Residue replacements in a minibinder against a glutaredoxin

The target was a glutaredoxin from Negativicutes.

Target sequence: MKNIKIFILHGCPYCHNAMKAWKELTAQEAYQGMTAEWIYEDEHPESAKGFDHYYCPSIFVDETKVYEAHPGDSYEVTAEKVREALNLAR

Starting binder: NEELRRFVEEAIAYAEAQGIDAESLERASRALDGGGMGTLMFTMTEEEAEELLARFKELPEEERSRVRLRIFQAEPNIFVILFIIN

This is the structural model for those sequences.
Amino acid sequence: MKNIKIFILHGCPYCHNAMKAWKELTAQEAYQGMTAEWIYEDEHPESAKGFDHYYCPSIFVDETKVYEAHPGDSYEVTAEKVREALNLAR
Amino acid sequence: NEELRRFVEEAIAYAEAQGIDAESLERASRALDGGGMGTLMFTMTEEEAEELLARFKELPEEERSRVRLRIFQAEPNIFVILFIIN
Repeated sequence: MKNIKIFILHGCPYCHNAMKAWKELTAQEAYQGMTAEWIYEDEHPESAKGFDHYYCPSIFVDETKVYEAHPGDSYEVTAEKVREALNLAR
Repeated sequence: NEELRRFVEEAIAYAEAQGIDAESLERASRALDGGGMGTLMFTMTEEEAEELLARFKELPEEERSRVRLRIFQAEPNIFVILFIIN
């Protein structure tokens, strides 16, 4: 099982979308019991060393970037990327 | 060195013009001179944020390690910038 890291910031609505999507998806039997490391970069600025991203949320499986949010991303786009990360990590 | 200083000083001036509190501005200025870590959280338009990021990416690699930018869109043309200098 690969490691999922999700970089977020307090007050970020797109980060909230990723959290909501994660909860909904991991309630499904296919993803039950899967976990991620949720990293608040505003509290832990050194934690993103070696991970190349600027927009939040950003999702990595091991060291591979699966998602970096962009202006206008819908909840559905974010949810599909969270699902992709779950599929790659299992 | 001087490219980083200019970049950071312009960010501080931008934040100051936007009304960011003096303590945060002073902390960022001190961080530029090696006096710890400073953070600024301010807003920009999409075009301004894209320009800021482009200028950041043009800094020498070793200087970029002292600054971190994180960006999210709060509203259609309001982008929140977390600017960290260490």

Every structure and binding outcome described here was computed, and none was measured.

1. F72W+F79Y altered binder Phe72, which lay against target Leu9, Gly11, Cys12 and Pro13, and Phe79, which touched target Pro71. The modelled interface was less stable than that of the starting design, which remained the current lead. No reliable placement emerged. Tryptophan may have been too large for the site, although the added tyrosine hydroxyl could also have contributed.

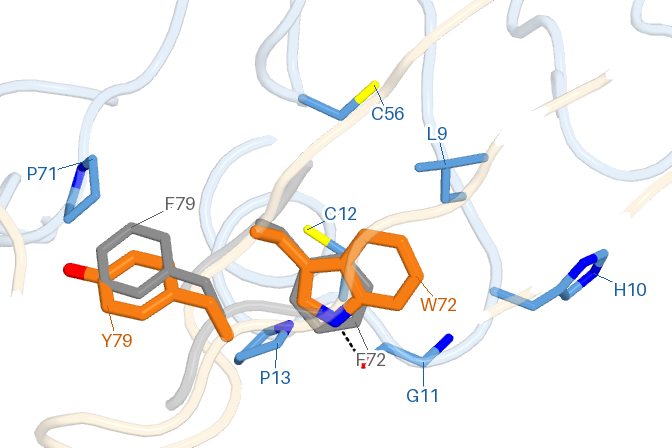
F72W+F79Y near target Leu9, Cys12, Pro13 and Pro71, with old side chains gray, new ones orange and target residues blue. These views use one predicted model apiece and draw its polar contacts as dashes; the text counts only contacts that most of the models share.

2. I71Y+L82H replaced binder Ile71, which touched target Tyr55 and made backbone-to-backbone hydrogen bonds with Tyr54 and Cys56, and Leu82, which met target Leu9 and Asp42. The predicted outcome was a loss of affinity. The binding geometry was uncertain. Both replacements put polar groups at nonpolar positions, where burial may have been costly.

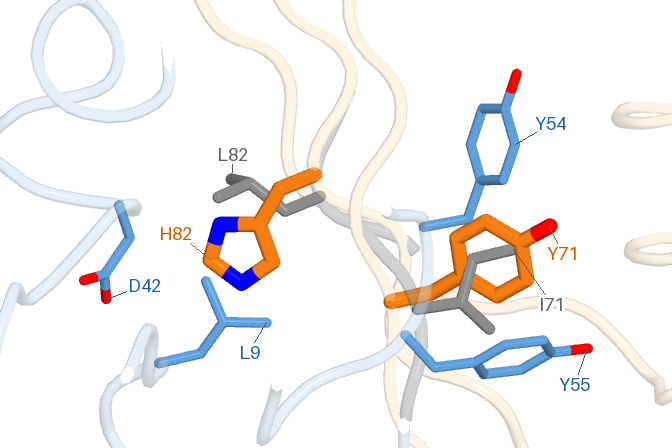
I71Y+L82H beside target Leu9, Asp42, Tyr54 and Tyr55.

3. A15L+I71A changed binder Ala15, a first-helix residue without a persistent target contact, and again Ile71. The variant behaved as a weaker binder in the prediction. It had no dependable docked position. Alanine could still offer backbone hydrogen bonds, but probably covered little of target Tyr55.

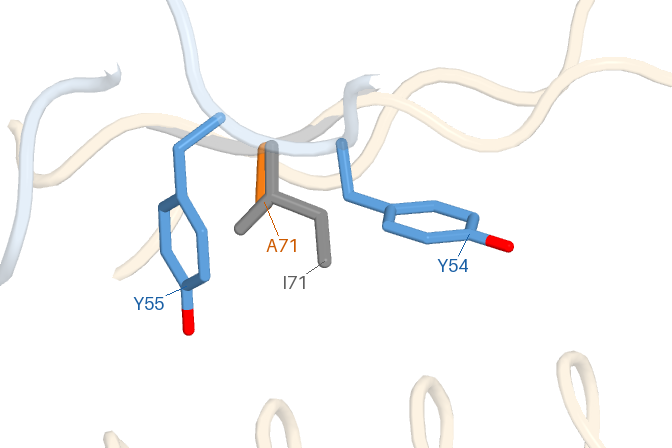
I71A beside target Tyr54 and Tyr55.

4. L53A+L82F replaced binder Leu53, which rested on target Tyr54 from the third helix, and Leu82, next to target Leu9 and Asp42. The resulting complex was predicted to be less stable. Its arrangement was unresolved, so lost coverage of Tyr54 could not be distinguished from crowding by the new ring.

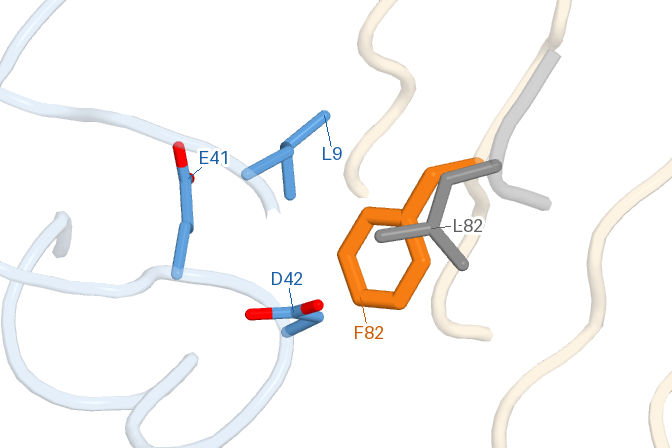
L82F near target Leu9, Glu41 and Asp42.

5. R70D+I71F changed binder Ile71 and its second-strand neighbor Arg70, which formed a salt bridge with target Glu41 and hydrogen bonds with His53, including its backbone. The computed effect on binding was favorable, and this variant became the current lead. Phe71 kept the backbone pairing and lay against both target Tyr54 and Tyr55. Asp70 touched target Leu9 and brought a like charge close to Glu41, so aromatic packing by Phe71 was the likelier source of the gain. Elsewhere, binder Glu46 replaced Phe79 against target Pro71, Gln73 lost its hydrogen bond to target Tyr14, and Arg68 traded one with target Pro45 for packing on Pro45 and Ala48.

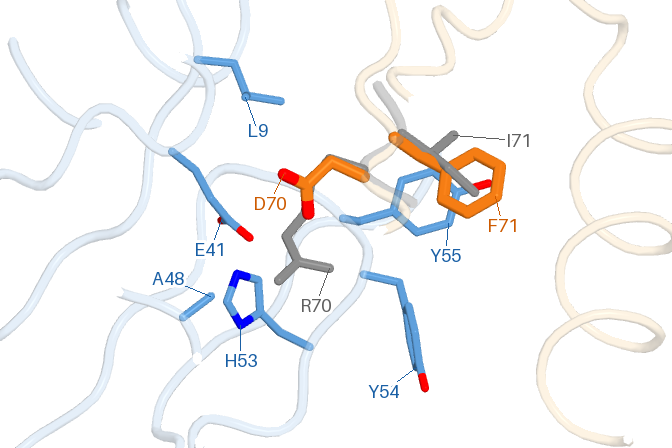
R70D+I71F with target Leu9, Glu41, His53, Tyr54 and Tyr55.

6. F72M+I78W replaced binder Phe72, over target Leu9 and Gly11 to Pro13, and Ile78, which touched target Tyr55 and Pro71 from the third strand. Judged against the current lead, it conferred greatly diminished predicted binding. No trustworthy complex was obtained. Flexible methionine may have been a poor substitute for a flat ring, or tryptophan may have overfilled its site.

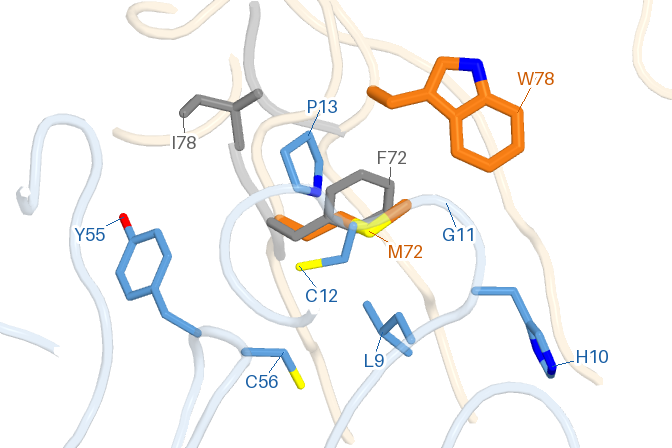
F72M+I78W near target Leu9, Cys12, Pro13 and Tyr55.

7. I20A+D70R+Q73V changed binder Ile20, a loop residue with no lasting target contact, Asp70, beside target Leu9 and Glu41, and Gln73, which touched target Tyr14 and Pro71 and hydrogen-bonded to the Gly72 backbone. The modelled interface was much more stable, and all three replacements were carried forward. Arg70 recovered its bonds to target Glu41 and His53 and reached Tyr54, while binder Arg68 gave up a salt bridge to Glu41 and its packing on Pro45 and Ala48. Val73 met target Tyr14, Tyr55 and Pro71, and binder Glu75 settled against Tyr14. Ala20 made no steady contact. Restored charge pairing and a compact, strand-favoring valine probably both helped.

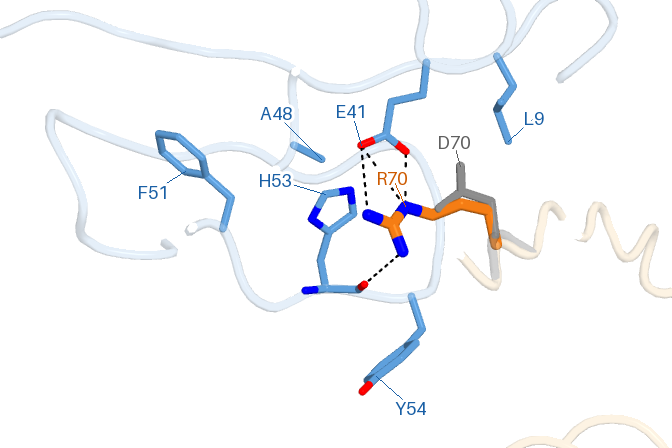
D70R among target Leu9, Glu41, His53 and Tyr54.

8. E46K+L53V altered two residues of the binder's third helix, Glu46 against target Pro71 and Leu53 against target Tyr54. A loss of affinity was predicted. Both new side chains kept those partners, and binder Leu69 gained contact with Tyr54, so the contacts did not explain the decline. The charge reversal or valine's low helix propensity may have been responsible.

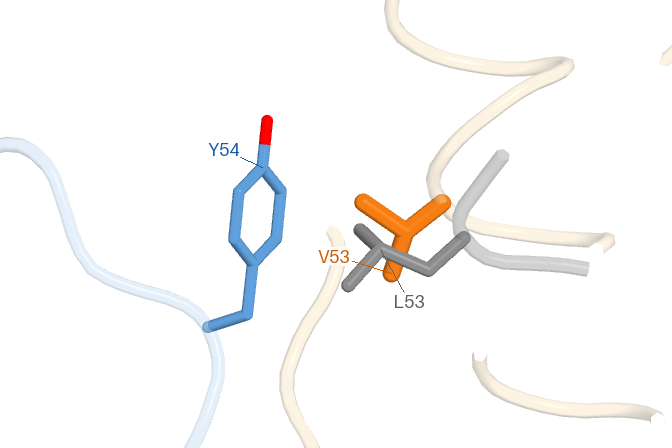
L53V beside target Tyr54.

9. R70E+F71W replaced binder Arg70, the partner of target Glu41 and His53, and Phe71, which covered target Tyr54 and Tyr55. The variant was modelled as a severely compromised binder. It could not be placed reliably. Glutamate would be expected to repel Glu41, but aspartate had been accommodated here in variant 5, so the bulk of tryptophan may also have mattered.

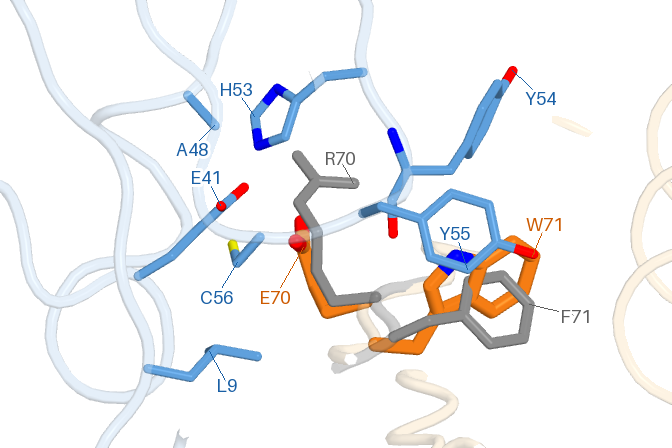
R70E+F71W with target Glu41, His53, Tyr54 and Tyr55.

10. M37F+L53Q changed binder Met37, in a loop touching target Pro45, and Leu53, on target Tyr54. The computed complex was about equally stable, and the current lead was retained. Both partners were preserved, while binder Leu69 gained contact with Tyr54 and Ile85 lost contact with Pro45. Glutamine, similar to leucine in reach and comfortable in helices, apparently sufficed beside the tyrosine.

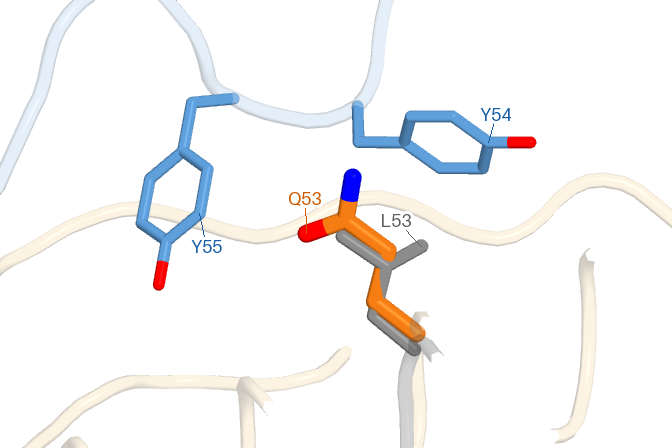
L53Q near target Tyr54 and Tyr55.

11. R68K+L69F replaced binder Arg68, hydrogen-bonded to the backbone of target Pro45, and Leu69, which only grazed target His53 and Tyr54. The predicted effect on binding was strongly unfavorable. Lys68 kept the hydrogen bond and leaned on Pro45, Phe69 met Tyr54, and binder Ile85 left Pro45. These modest shifts did not account for so large a decline.

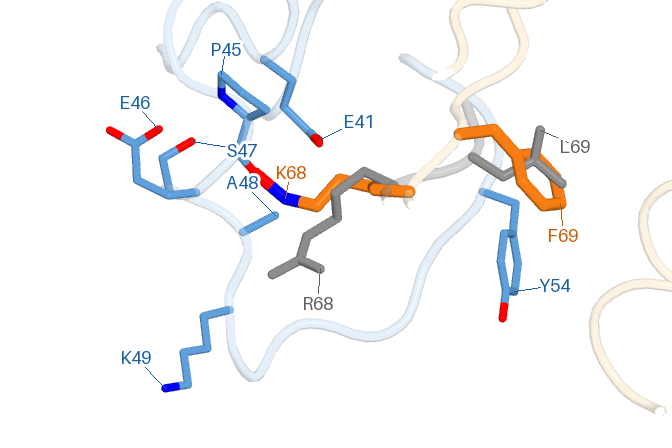
R68K+L69F near target Glu41, Pro45, Ala48 and Tyr54.

12. A49F+L69F+F71W enlarged binder Ala49, marginally in contact with target Tyr55, Leu69, at the edge of target His53 and Tyr54, and Phe71, on both tyrosines. Relative to the current lead, predicted binding was greatly diminished. No credible binding mode emerged. Adding so much aromatic bulk around the same tyrosines may have obstructed the backbone pairing.

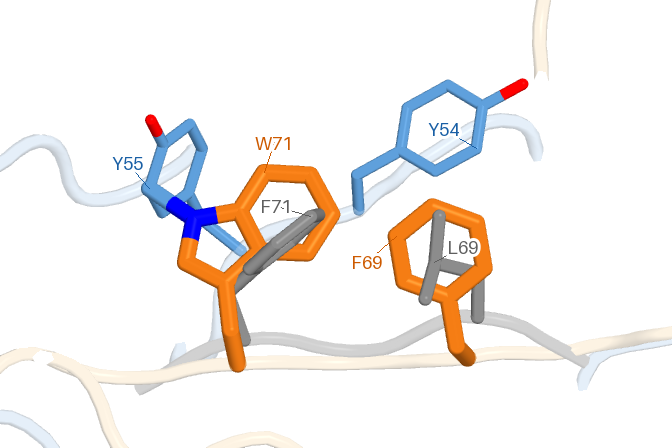
F71W and L69F beside target Tyr54 and Tyr55.

13. R64V+R70Y+E75F replaced binder Arg64, which skimmed target Tyr54 from the fourth helix, Arg70, paired with target Glu41 and His53, and loop residue Glu75, which touched and hydrogen-bonded to target Tyr14. The modelled interface was far less stable. Its geometry was undetermined. Tyrosine could not supply the salt bridge, nor phenylalanine the side-chain hydrogen bond, and those losses plausibly combined.

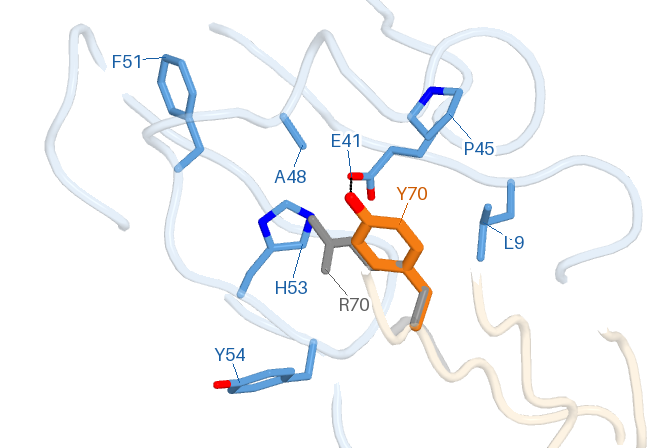
R70Y among target Glu41, Pro45, His53 and Tyr54.

14. F71L+V73M changed binder Phe71, on target Tyr54 and Tyr55, and Val73, among target Tyr14, Tyr55 and Pro71. The prediction was a large loss of affinity. Leu71 kept the backbone bonds and both tyrosine contacts, and Met73 additionally reached target Ala69 and His70, but binder Glu75 no longer rested on Tyr14. Leucine may have fitted the tyrosines less well than a ring, or the longer methionine may have displaced the adjoining loop.

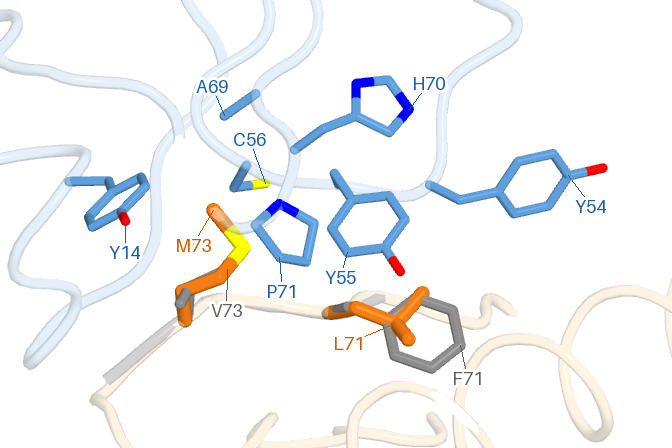
V73M and F71L near target Tyr14, Tyr54, Tyr55, His70 and Pro71.

15. F71L+F72H replaced the binder's adjacent phenylalanines, one facing target Tyr54 and Tyr55 and the other Leu9 and Gly11 to Pro13. The variant behaved as a much poorer binder in the prediction. Unlike variant 14, which shared F71L, it had no well-defined placement, suggesting that polar histidine was ill suited to the largely nonpolar patch.

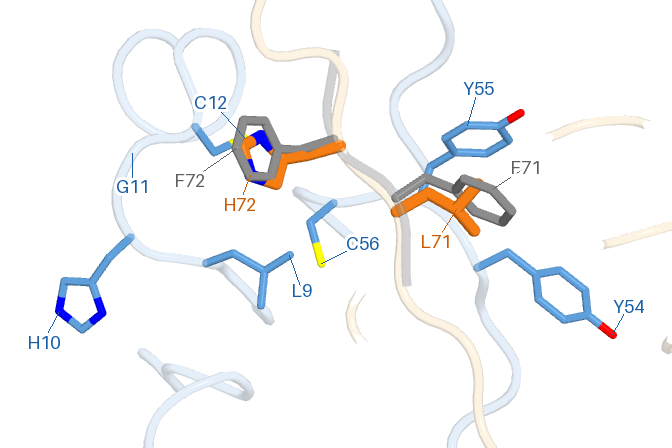
F72H and F71L with target Leu9, Cys12, Tyr54 and Tyr55.

16. R68A+F71H+E75Q altered binder Arg68, bonded to the target Pro45 backbone, Phe71, on target Tyr54 and Tyr55, and Glu75, bonded to target Tyr14. The complex was predicted to be far less stable. The partners could not be docked with confidence. A smaller, more polar ring at position 71 may have packed poorly, but the other replacements could also have weakened hydrogen bonding.

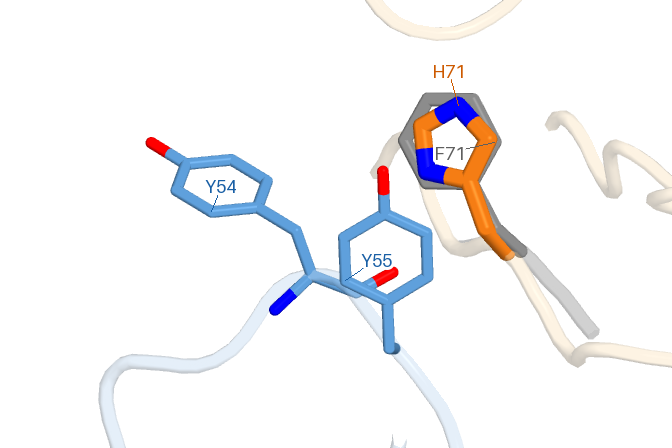
F71H beside target Tyr54 and Tyr55.

17. E50D+F71E+A74E changed binder Glu50, which had no consistent target contact, Phe71, on the two target tyrosines, and Ala74, against target Pro13. The computed effect on binding was highly unfavorable. Glu71 kept the backbone pairing and hydrogen-bonded to target Tyr55 but no longer packed against Tyr54. Glu74 lost Pro13, Asp50 only brushed Tyr55, and binder Glu75 lost its packing on target Tyr14. The new hydrogen bond apparently could not offset the forfeited nonpolar contact.

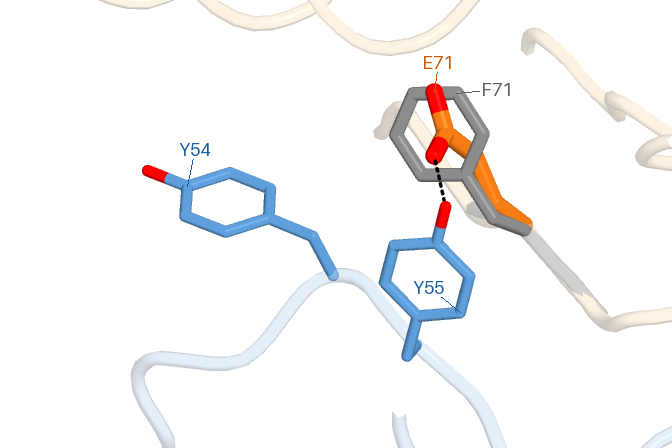
F71E beside target Tyr54 and Tyr55.

18. A11L+S24A replaced binder Ala11 and Ser24, in the first and second helices, neither in steady contact with the target. Compared with the current lead, it conferred improved predicted binding and was adopted. Both positions stayed out of the interface, while binder Phe83 gained contact with target Leu9. Any benefit was presumably indirect, perhaps through better internal packing or helix stability.

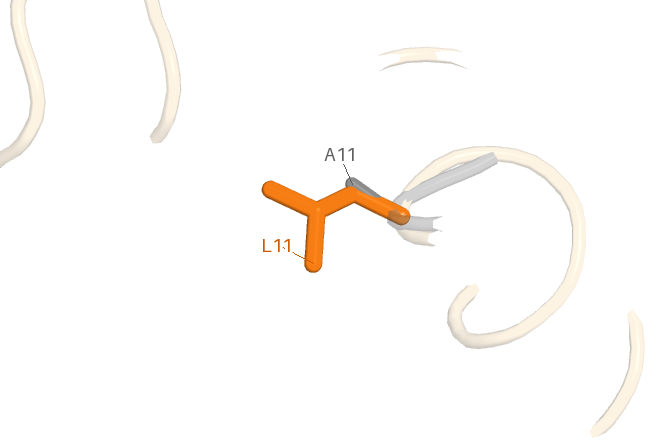
A11L, with no target residue close enough to be drawn.

Variant 18 was the best design overall. It differed from the start by A11L+I20A+S24A+I71F+Q73V, had a confidently modelled interface and was predicted to bind far better.

Final binder: NEELRRFVEELIAYAEAQGADAEALERASRALDGGGMGTLMFTMTEEEAEELLARFKELPEEERSRVRLRFFVAEPNIFVILFIIN

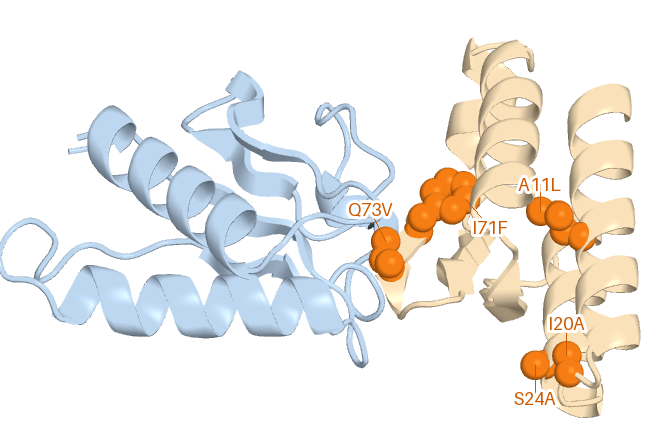
The final complex, with the target pale blue, the binder pale orange and side chains that differ from the start as orange spheres.

The predictions favored an interface built around the binder's second strand, with the backbone of position 71 paired to target Tyr54 and Cys56. The preferred side chains were arginine at 70 for target Glu41 and His53, phenylalanine at 71 for Tyr54 and Tyr55, and phenylalanine at 72 for Leu9 and Gly11 to Pro13. Beyond these came compact valine at 73 among target Tyr14, Tyr55 and Pro71, small alanine at 74 on Pro13, and glutamate at 75 bonded to Tyr14.

Mostly nonpolar contacts surrounded this strand. Binder Leu53, Phe56 and Lys57 covered target Tyr54, Glu46 and Ile78 met Pro71, and Ile81, Phe83 and Ile85 spanned Leu9, Asp42 and Pro45. Glutamine was tolerated at binder position 53.

Because replacements were always made in combination, individual preferences remained inferences. With that limit, the predictions argued against tryptophan or polar side chains at binder positions 71 and 72, against giving up either phenylalanine or the charge of Arg70, and against extra bulk at 69, 73 or 74.